A helical minibinder against aspartate kinase

The starting design was a 66-residue helical minibinder that rested its first two helices against aspartate kinase from Bacillota. The target sequence may represent one domain of the enzyme.

Target: MNLEPVITTVNDITLVTLQNCPSEFSFIADLFQKISDCGVNVDMISLAPTQGAFTSISFTISDNDLDKILSFTSNLRDTSNIKTIVSSGNCKISVYDQKMKETPGVAAKVFDAAAKIDTDIRLITTSEVDISLLITAADFDQTLHEIEKVMHITK

Starting design: SEAAAEAKAIKKLDEILTELEGRPLSKEELEDIRGYLIALRKRFKDNPKVQSFIDIVMAALDKQAQ

In silico complex, binder last:
């Protein structure tokens, strides 16, 4: 059965990047437990491979949830060498395509479409069937159009 | 247009329902359809017509999976 690609978009996304985090995974687990305790849902998570004792962690939340974690991030900045970088108003484009399980190059097509217009891609997450790109609001309309084109989506 | 996207989604949902009613599908086919329906729920989160049809197709899928 041929199941067509589905493209989903989400606006108003805050990217939080924590630099100089301890590389021990217990720190990371405790971090996301504390974020959850604030009543905040985390969507995209990226962890850089460690180089020594430290790593960089990025995650996304709704713009509307930023206020709920500000005390936590401020305390983290004040009590450690962890640098906190916040970027709000981002957009996510997600491509669901079951053909990815069997067909190499679907992600490459999506990346090529974004590259065509020099999209500022802030974060990428993938699964066997899903590719999600976090991008700026300024790039959103053009990037979405190019991805729809390469995925043959009727607008 | 959003109207064109809705019409295309409704047509695909009808095709899936026809297949579910017409033959036993493999476990992999059922899993693929379930993933697709979940993605459509997100895409059409604000469209009650499409949401209602997804519910119908999901129920048929669940019945066959038992």
């Amino acid at each position: 059965m041929n199941l067509e690609p589905v493209i989903t978009t989400v606006n108003d996304i805050t990217l939080v990047t924590l630099q100089n985090c301890p590389s021990e995974f217990s720190f990371i687990a405790d971090l996301f437990q504390k974020i959850s305790d604030c009543g905040v849902n985390v969507d995209m998570i990226s962890l850089a491979p460690t180089q020594g004792a430290f790593t960089s962690i990025s995650f996304t939340i709704s713009d509307n949830d930023l206020d709920k974690i500000l005390s936590f991030t401020s305390n983290l900045r004040d009590t450690s060498n962890i640098k906190t970088i916040v970027s709000s108003g981002n957009c996510k484009i997600s491509v669901y395509d079951q053909k990815m399980k069997e067909t190499p190059g679907v992600a490459a097509k999506v990346f090529d479409a974004a590259a065509k217009i020099d999209t500022d891609i802030r974060l990428i997450t993938t699964s066997e069937v899903d590719i999600s790109l976090l991008i700026t609001a300024a790039d959103f309309d053009q990037t979405l159009h190019e991805i729809e084109k390469v995925m043959h989506i009727t607008k | 247009s959003e109207a064109a996207a809705e019409a295309k989604a409704i047509k695909k949902l009808d095709e899936i329902l026809t297949e579910l009613e017409g033959r036993p599908l493999s476990k992999e086919e059922l899993e693929d359809i379930r993933g697709y329906l979940i993605a459509l729920r997100k895409r059409f989160k604000d469209n009650p017509k499409v949401q209602s049809f997804i519910d119908i197709v999901m129920a048929a899928l669940d019945k066959q999976a038992q």

All structures and outcomes were computed rather than measured, with each effect judged by comparing predicted interfaces.

The binder lay along the target's N-terminal segment. Its Ile16, Glu19 and Ile33 surrounded target Met1, while its Tyr36, Ala39, Leu40 and Arg43 covered target Val6, with Tyr36 and Ala39 also reaching target Tyr96. Salt bridges joined binder Lys8 to target Glu4 and binder Asp32 to target Lys101. Each mutant was made from the best design so far, called the current lead, and compared with it.

The first mutant combined K8A and I33V. Lys8, in helix 1, had paired with target Glu4, and Ile33, in helix 2, had touched target Met1. Against the target, this variant was predicted to perform better than the starting design, and it became the current lead. Ala8 gave up the salt bridge and settled against target Thr154. Val33 still met target Met1, which gained binder Leu25 as a neighbour and lost binder Ile16. Smaller side chains may have allowed a closer fit, though neither edit was tested alone.

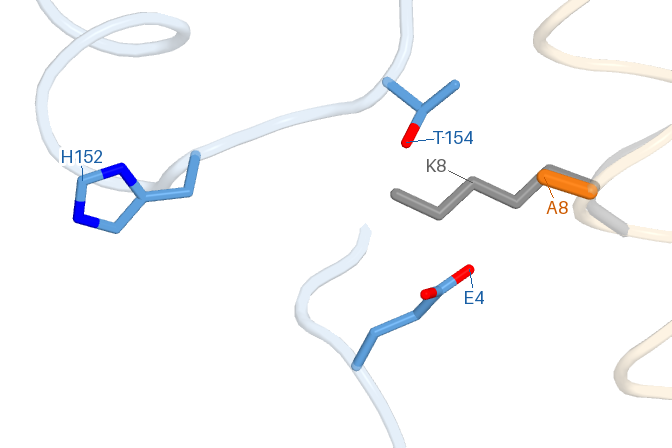
K8A is shown with target Glu4, His152 and Thr154, with the old side chain gray, the new one orange and target residues blue. The close-ups each come from a single predicted structure, whose polar contacts are dashed; the text goes by what most predictions agree on, which may be fewer bonds.

The second mutant carried E28R, A39M and R43N, all in helix 2. Glu28 had sat near the like charge of target Glu102, Ala39 against target Val6 and Tyr96, and Arg43 against target Val6, near Lys155. The binder bearing these edits was predicted to engage the target far less tightly than the current lead. It could not be placed reliably, so its contacts were unknown. Any charge relief at position 28 may have been outweighed by disturbed packing over target Val6.

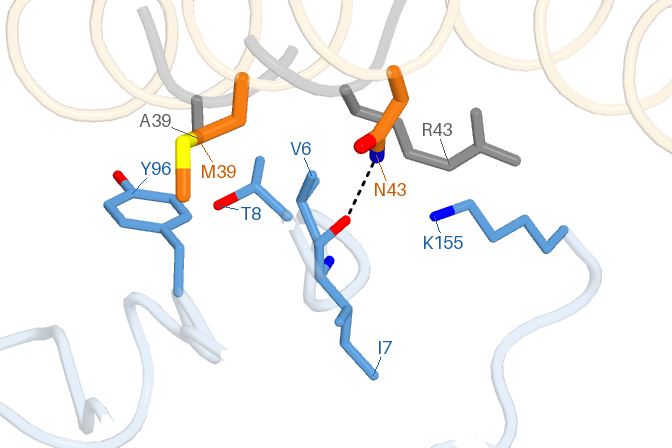
R43N and A39M are shown with target Val6, Ile7, Thr8, Tyr96 and Lys155.

The third mutant paired G35E with R43D in helix 2, where Gly35 had grazed target Tyr96 and Arg43 had covered target Val6. Following these edits, the target was expected to be bound far worse than by the current lead. No dependable arrangement emerged. Carboxylates are costly to strip of water, and may have suited this largely nonpolar patch poorly.

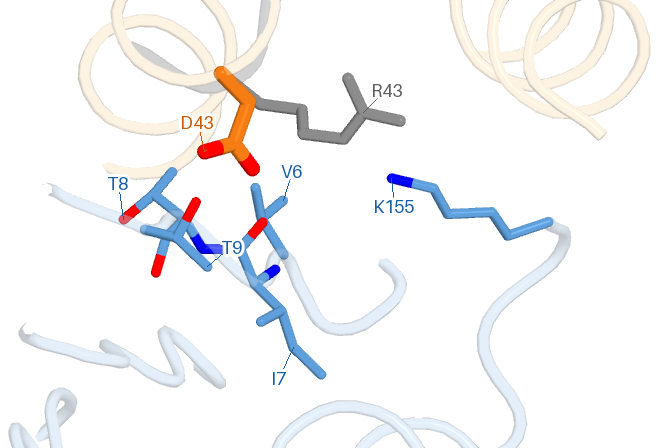
R43D, laid onto the earlier design's pose, is shown with target Val6, Thr8 and Lys155.

The fourth mutant changed the binder's N-terminal end with S1E, A5Y and A8M. Ser1 had shared a backbone hydrogen bond with target Lys155, while Ala5 had brushed target Thr154 and Ala8 had rested on it. The variant was predicted to perform worse than the current lead. Glu1 touched target Thr154 but approached the negative target Glu148, Tyr5 met target Ile153, and Met8 only skimmed target Glu4 and Ile153. Repulsion and added bulk may have loosened this end.

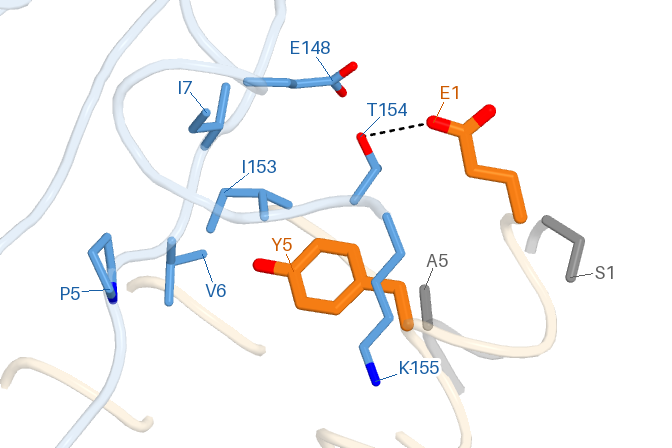
A5Y and S1E are shown with target Glu148, Ile153, Thr154 and Lys155.

The fifth mutant brought together S1T, E28L and A39P. Ser1 had bonded to target Lys155, Glu28 had neighboured target Glu102, and Ala39 had faced target Val6 and Tyr96. This binder was modelled as engaging the target far less tightly than the current lead, and its placement was uncertain. Proline lacks the amide hydrogen that a helix needs, so distortion of helix 2 was a plausible cause, though not an isolated one.

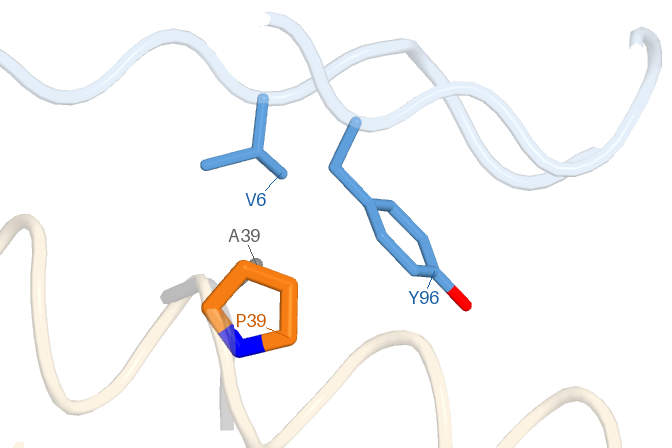
A39P is shown with target Val6 and Tyr96.

The sixth mutant carried K12N, Y36W and L40M. In helix 1, Lys12 had hydrogen-bonded to the backbone of target Asn2. In helix 2, Tyr36 had touched target Leu3 and Val6 and bonded through its own backbone to target Tyr96, while Leu40 had touched target Val6. Following these edits, the target was expected to be bound better, and the mutant became the current lead.

Asn12 now bonded to the backbone of both target Asn2 and Glu4. Trp36 lay against target Leu3 and Tyr96, kept the backbone bond, and added a hydrogen bond to the backbone of target Glu4. Met40 still covered target Val6, and binder Ile16 and Glu29 met target Met1 as binder Glu19 left it. The amide and the indole probably helped by satisfying exposed main-chain groups on the target, although the credit belonged to the edits as a set.

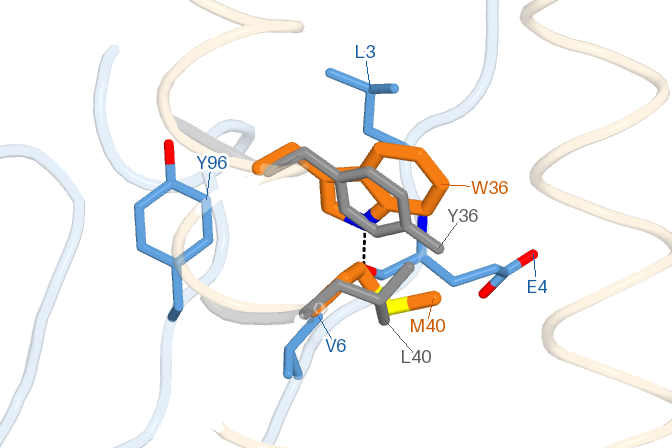
Y36W and L40M are shown with target Leu3, Glu4, Val6 and Tyr96.

The seventh mutant combined E19K and D32N. Glu19, in helix 1, had only just reached target Met1, while Asp32, in helix 2, had touched target Gln98 and paired with target Lys101. Against the target, the variant was predicted to perform far worse than the current lead. Lys19 met target Met1, and Asn32 exchanged the salt bridge for a hydrogen bond to target Glu102. The binder shifted, losing its bonds to target Asn2 and Lys155. The charge on Asp32 may have helped hold it in register.

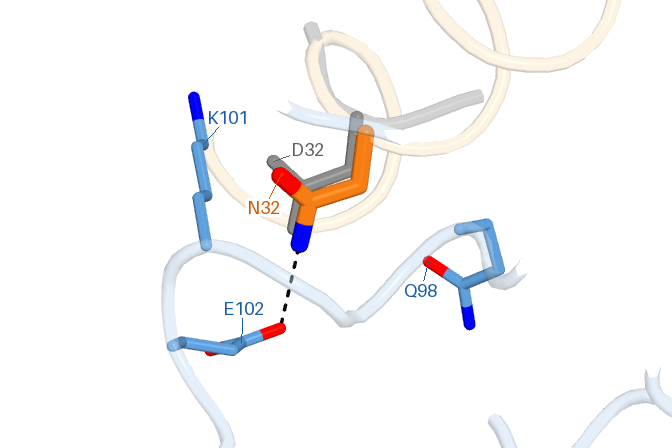
D32N is shown with target Gln98, Lys101 and Glu102, with the old binder laid onto the new pose.

The eighth mutant placed A39Y and K42Q in helix 2. Ala39 had sat against target Val6 and Tyr96, and Lys42 had grazed target Thr8. The binder bearing them was predicted to engage the target far less tightly than the current lead. Tyr39 kept the old neighbours, reached target Thr8 and hydrogen-bonded to target Asp130, while Gln42 also met Thr8. Binder Asn12, however, lost its bonds to the target backbone, suggesting that the ring was accommodated at the expense of helix 1.

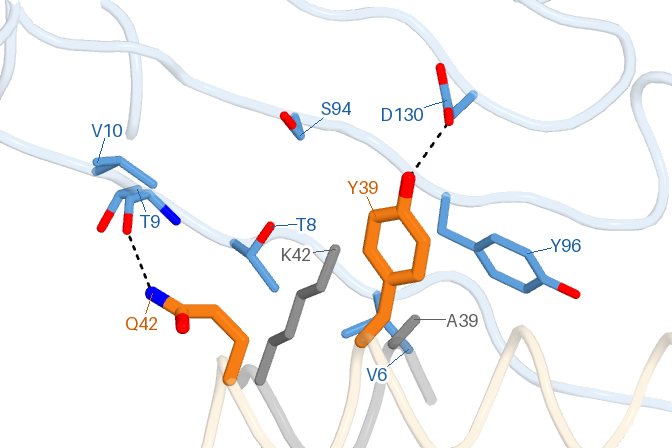
A39Y and K42Q are shown with target Val6, Thr8, Tyr96 and Asp130.

The ninth mutant paired A4H with A39F. Ala4, in helix 1, had lightly touched target Thr154 and Lys155, and Ala39 had faced target Val6 and Tyr96. Following these edits, the target was expected to be bound worse than by the current lead. His4 bonded to target Glu148 and touched Ile153, while Phe39 met target Tyr96 and Asp130. The binder moved and lost its bonds to target Asn2 and Lys155, again suggesting limited room at position 39.

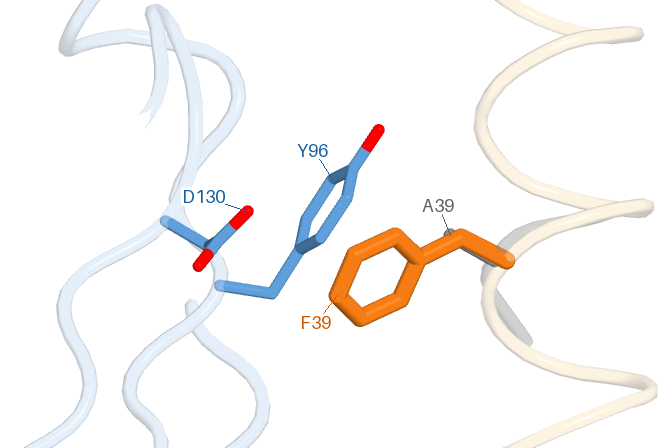
A39F is shown with target Tyr96 and Asp130, with the old binder laid onto the new pose.

The tenth mutant carried A5T, G35I and R43Y. Ala5 and Gly35 had made glancing contact with target Thr154 and Tyr96, respectively, and Arg43 had covered target Val6. The variant was computed to perform worse than the current lead. In a shifted arrangement, Thr5 bonded to the backbone of target Ile7, Ile35 met target Val129, and Tyr43 met target Thr8. These contacts apparently did not repay those lost at target Asn2, Thr154 and Lys155.

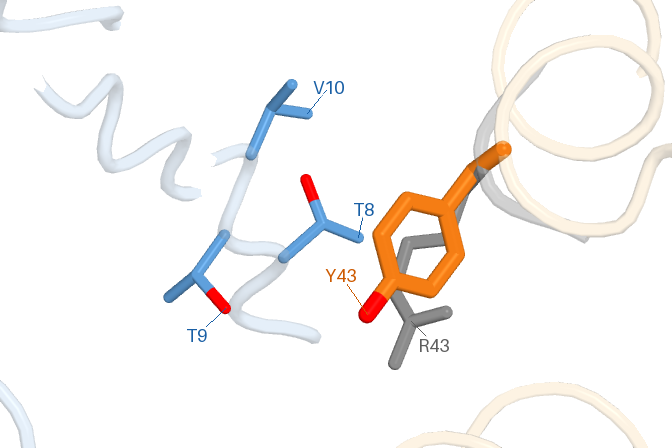
R43Y is shown with target Thr8, Thr9 and Val10, with the old binder laid onto the new pose.

The eleventh mutant combined W36M and R43S. Trp36 had linked target Leu3, Glu4 and Tyr96, and Arg43 had lain over target Val6. This binder was predicted to engage the target far less tightly than the current lead, and it found no reliable position. Methionine offers neither the indole's broad face nor its hydrogen-bond donor, and serine lacks arginine's reach, so both edits could have contributed.

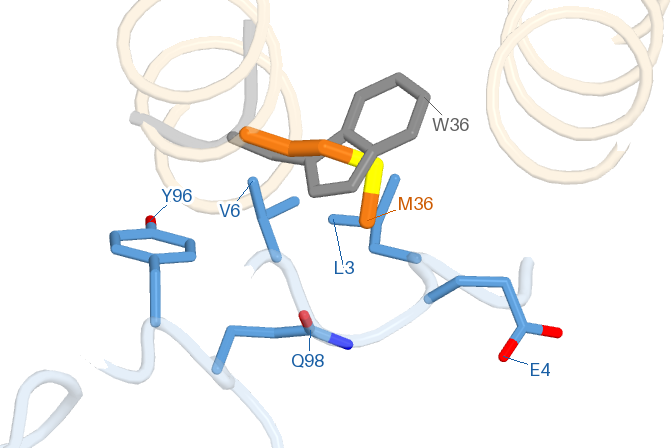
W36M, laid onto the earlier design's pose, is shown with target Leu3, Glu4, Val6 and Tyr96.

The twelfth mutant paired L25F with L61V. Leu25, in the loop before helix 2, had touched target Met1, while Leu61, in helix 3, had no lasting contact with the target. Following these edits, the target was expected to be bound better, and this mutant became the current lead. Phe25 stayed against target Met1, and Val61 remained outside the interface. Binder Glu19 regained target Met1 and binder Asp32 added a hydrogen bond to target Gln98, although binder Val33 left target Leu3. Aromatic rings associate well with methionine, which may explain the gain, but an indirect effect of Val61 could not be excluded.

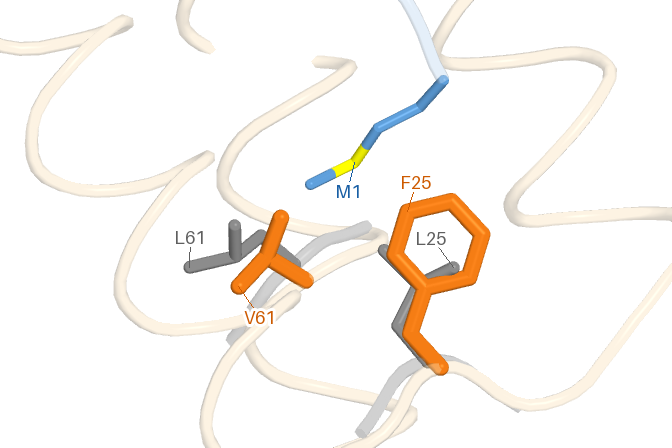
L25F and L61V are shown with target Met1.

The thirteenth mutant carried R23Y and D32T. The loop residue Arg23 had brushed target Met1, and Asp32 had bonded to target Gln98 and Lys101. Against the target, the variant was predicted to perform far worse than the current lead. Its placement was too uncertain to assign contacts. Threonine, like asparagine earlier, could not form the salt bridge, which was consistent with a need for negative charge at position 32.

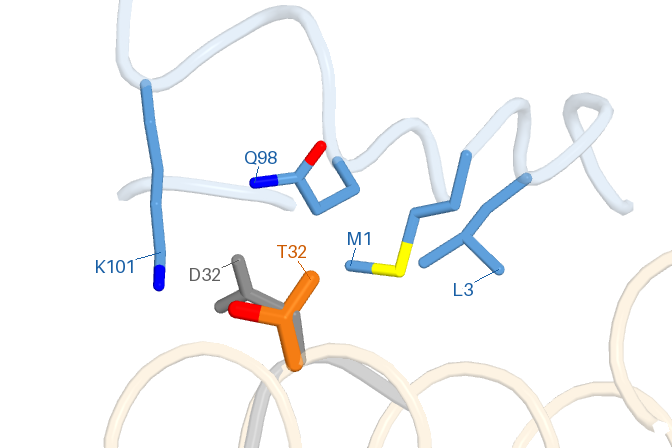
D32T, laid onto the earlier design's pose, is shown with target Met1, Leu3, Gln98 and Lys101.

The fourteenth mutant combined N12D, I16V and A39S. Asn12 had held the backbone of target Asn2 and Glu4, Ile16 had touched target Met1 and Leu3, and Ala39 had faced target Val6 and Tyr96. The binder bearing these edits was modelled as engaging the target far less tightly than the current lead, and no trustworthy complex resulted. Aspartate lacks the amide's donor group and might have repelled target Glu4, while the other edits may have weakened nonpolar packing.

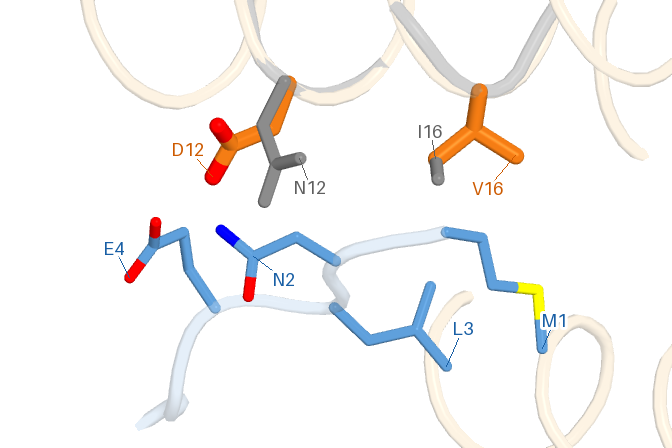
N12D and I16V, laid onto the earlier design's pose, are shown with target Met1, Asn2, Leu3 and Glu4.

The fifteenth mutant carried F25W, G35Y and R43K. Phe25 had rested on target Met1, Gly35 had grazed target Tyr96, and Arg43 had covered target Val6. Following these edits, the target was expected to be bound far worse than by the current lead. Each new residue kept that contact, while the backbone bond to target Tyr96 passed from binder Trp36 to binder Asp32. Such modest changes did not explain the size of the loss.

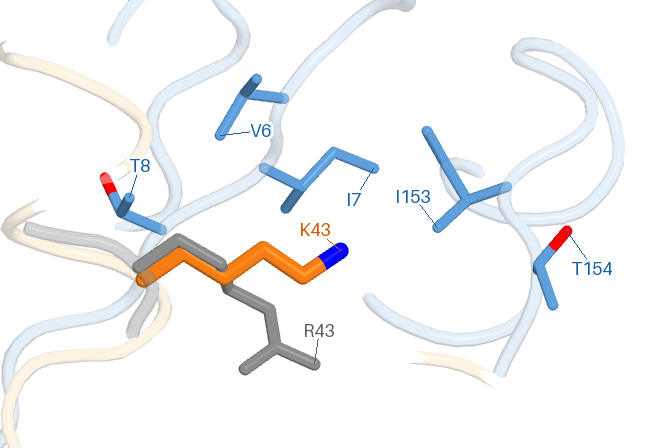
R43K is shown with target Val6, Ile7, Thr8, Ile153 and Thr154.

The sixteenth mutant paired S1P with G35Y. Ser1 had bonded to the backbone of target Lys155, and Gly35 had lain at the edge of target Tyr96. The variant was predicted to perform worse than the current lead. Pro1 lost the hydrogen bond, and Tyr35 still only skimmed target Tyr96. Binder Trp36 lost its backbone bond to that residue in both mutants containing G35Y, hinting that the ring disturbed its neighbour.

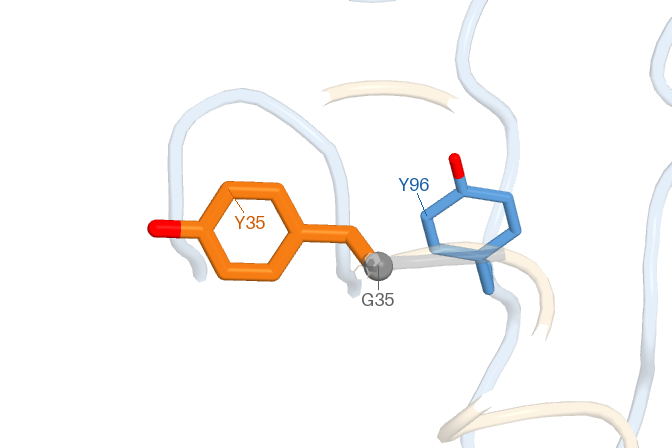
G35Y is shown with target Tyr96.

The seventeenth mutant combined N12Y, E19S and K42T. Asn12 had held the backbone of target Asn2 and Glu4, Glu19 had touched target Met1, and Lys42 had lain near target Thr8. This binder was predicted to engage the target far less tightly than the current lead. Tyr12 hydrogen-bonded to target Glu4 but no longer to the backbone, Ser19 lost target Met1, and Thr42 touched target Thr8. A looser hold on the target's N-terminal segment was the likely cause.

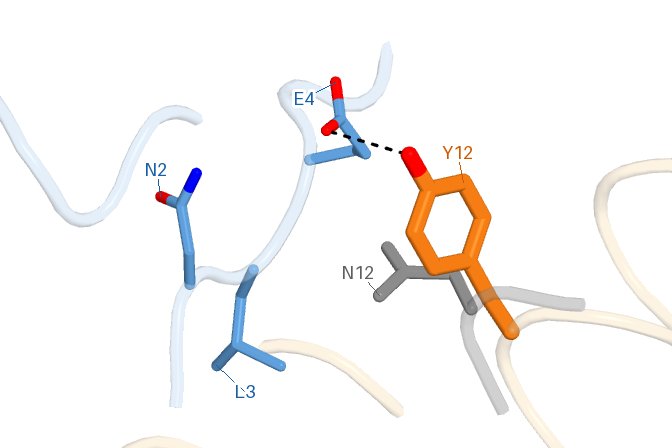
N12Y is shown with target Asn2, Leu3 and Glu4.

The best design overall was the twelfth mutant, which had accumulated K8A, K12N, L25F, I33V, Y36W, L40M and L61V. It was predicted to bind far better than the starting design, with a confidently modelled interface.

Final design: SEAAAEAAAIKNLDEILTELEGRPFSKEELEDVRGWLIAMRKRFKDNPKVQSFIDIVMAAVDKQAQ

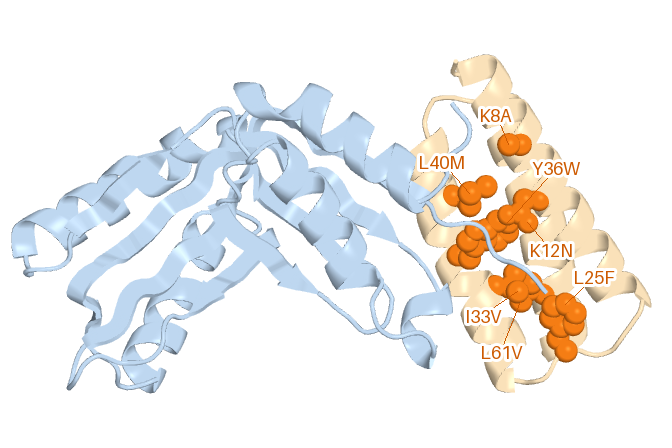
The final complex is shown with the target pale blue, the binder pale orange and side chains that differ from the start as orange spheres.

Because edits always came in groups, the preferences at single positions remained inferences. The predictions favored a binder that gripped the target's N-terminal backbone with hydrogen-bond donors, namely a compact amide at position 12 and an indole at position 36 that also spanned target Leu3 and Tyr96. They favored nonpolar cover for target Met1 from binder Ile16, Phe25 and Val33, aspartate at position 32 facing target Gln98 and Lys101, and binder Met40 and Arg43 over target Val6. Small residues were preferred at binder positions 8, 35 and 39, along with the backbone bond from binder Ser1 to target Lys155. The changes to avoid were bulk at positions 35 and 39, proline within helix 2, loss of the charge at position 32, and replacement of Asn12, Trp36 or Arg43. New contacts at the rim were not predicted to make up for lost bonds to the target's backbone.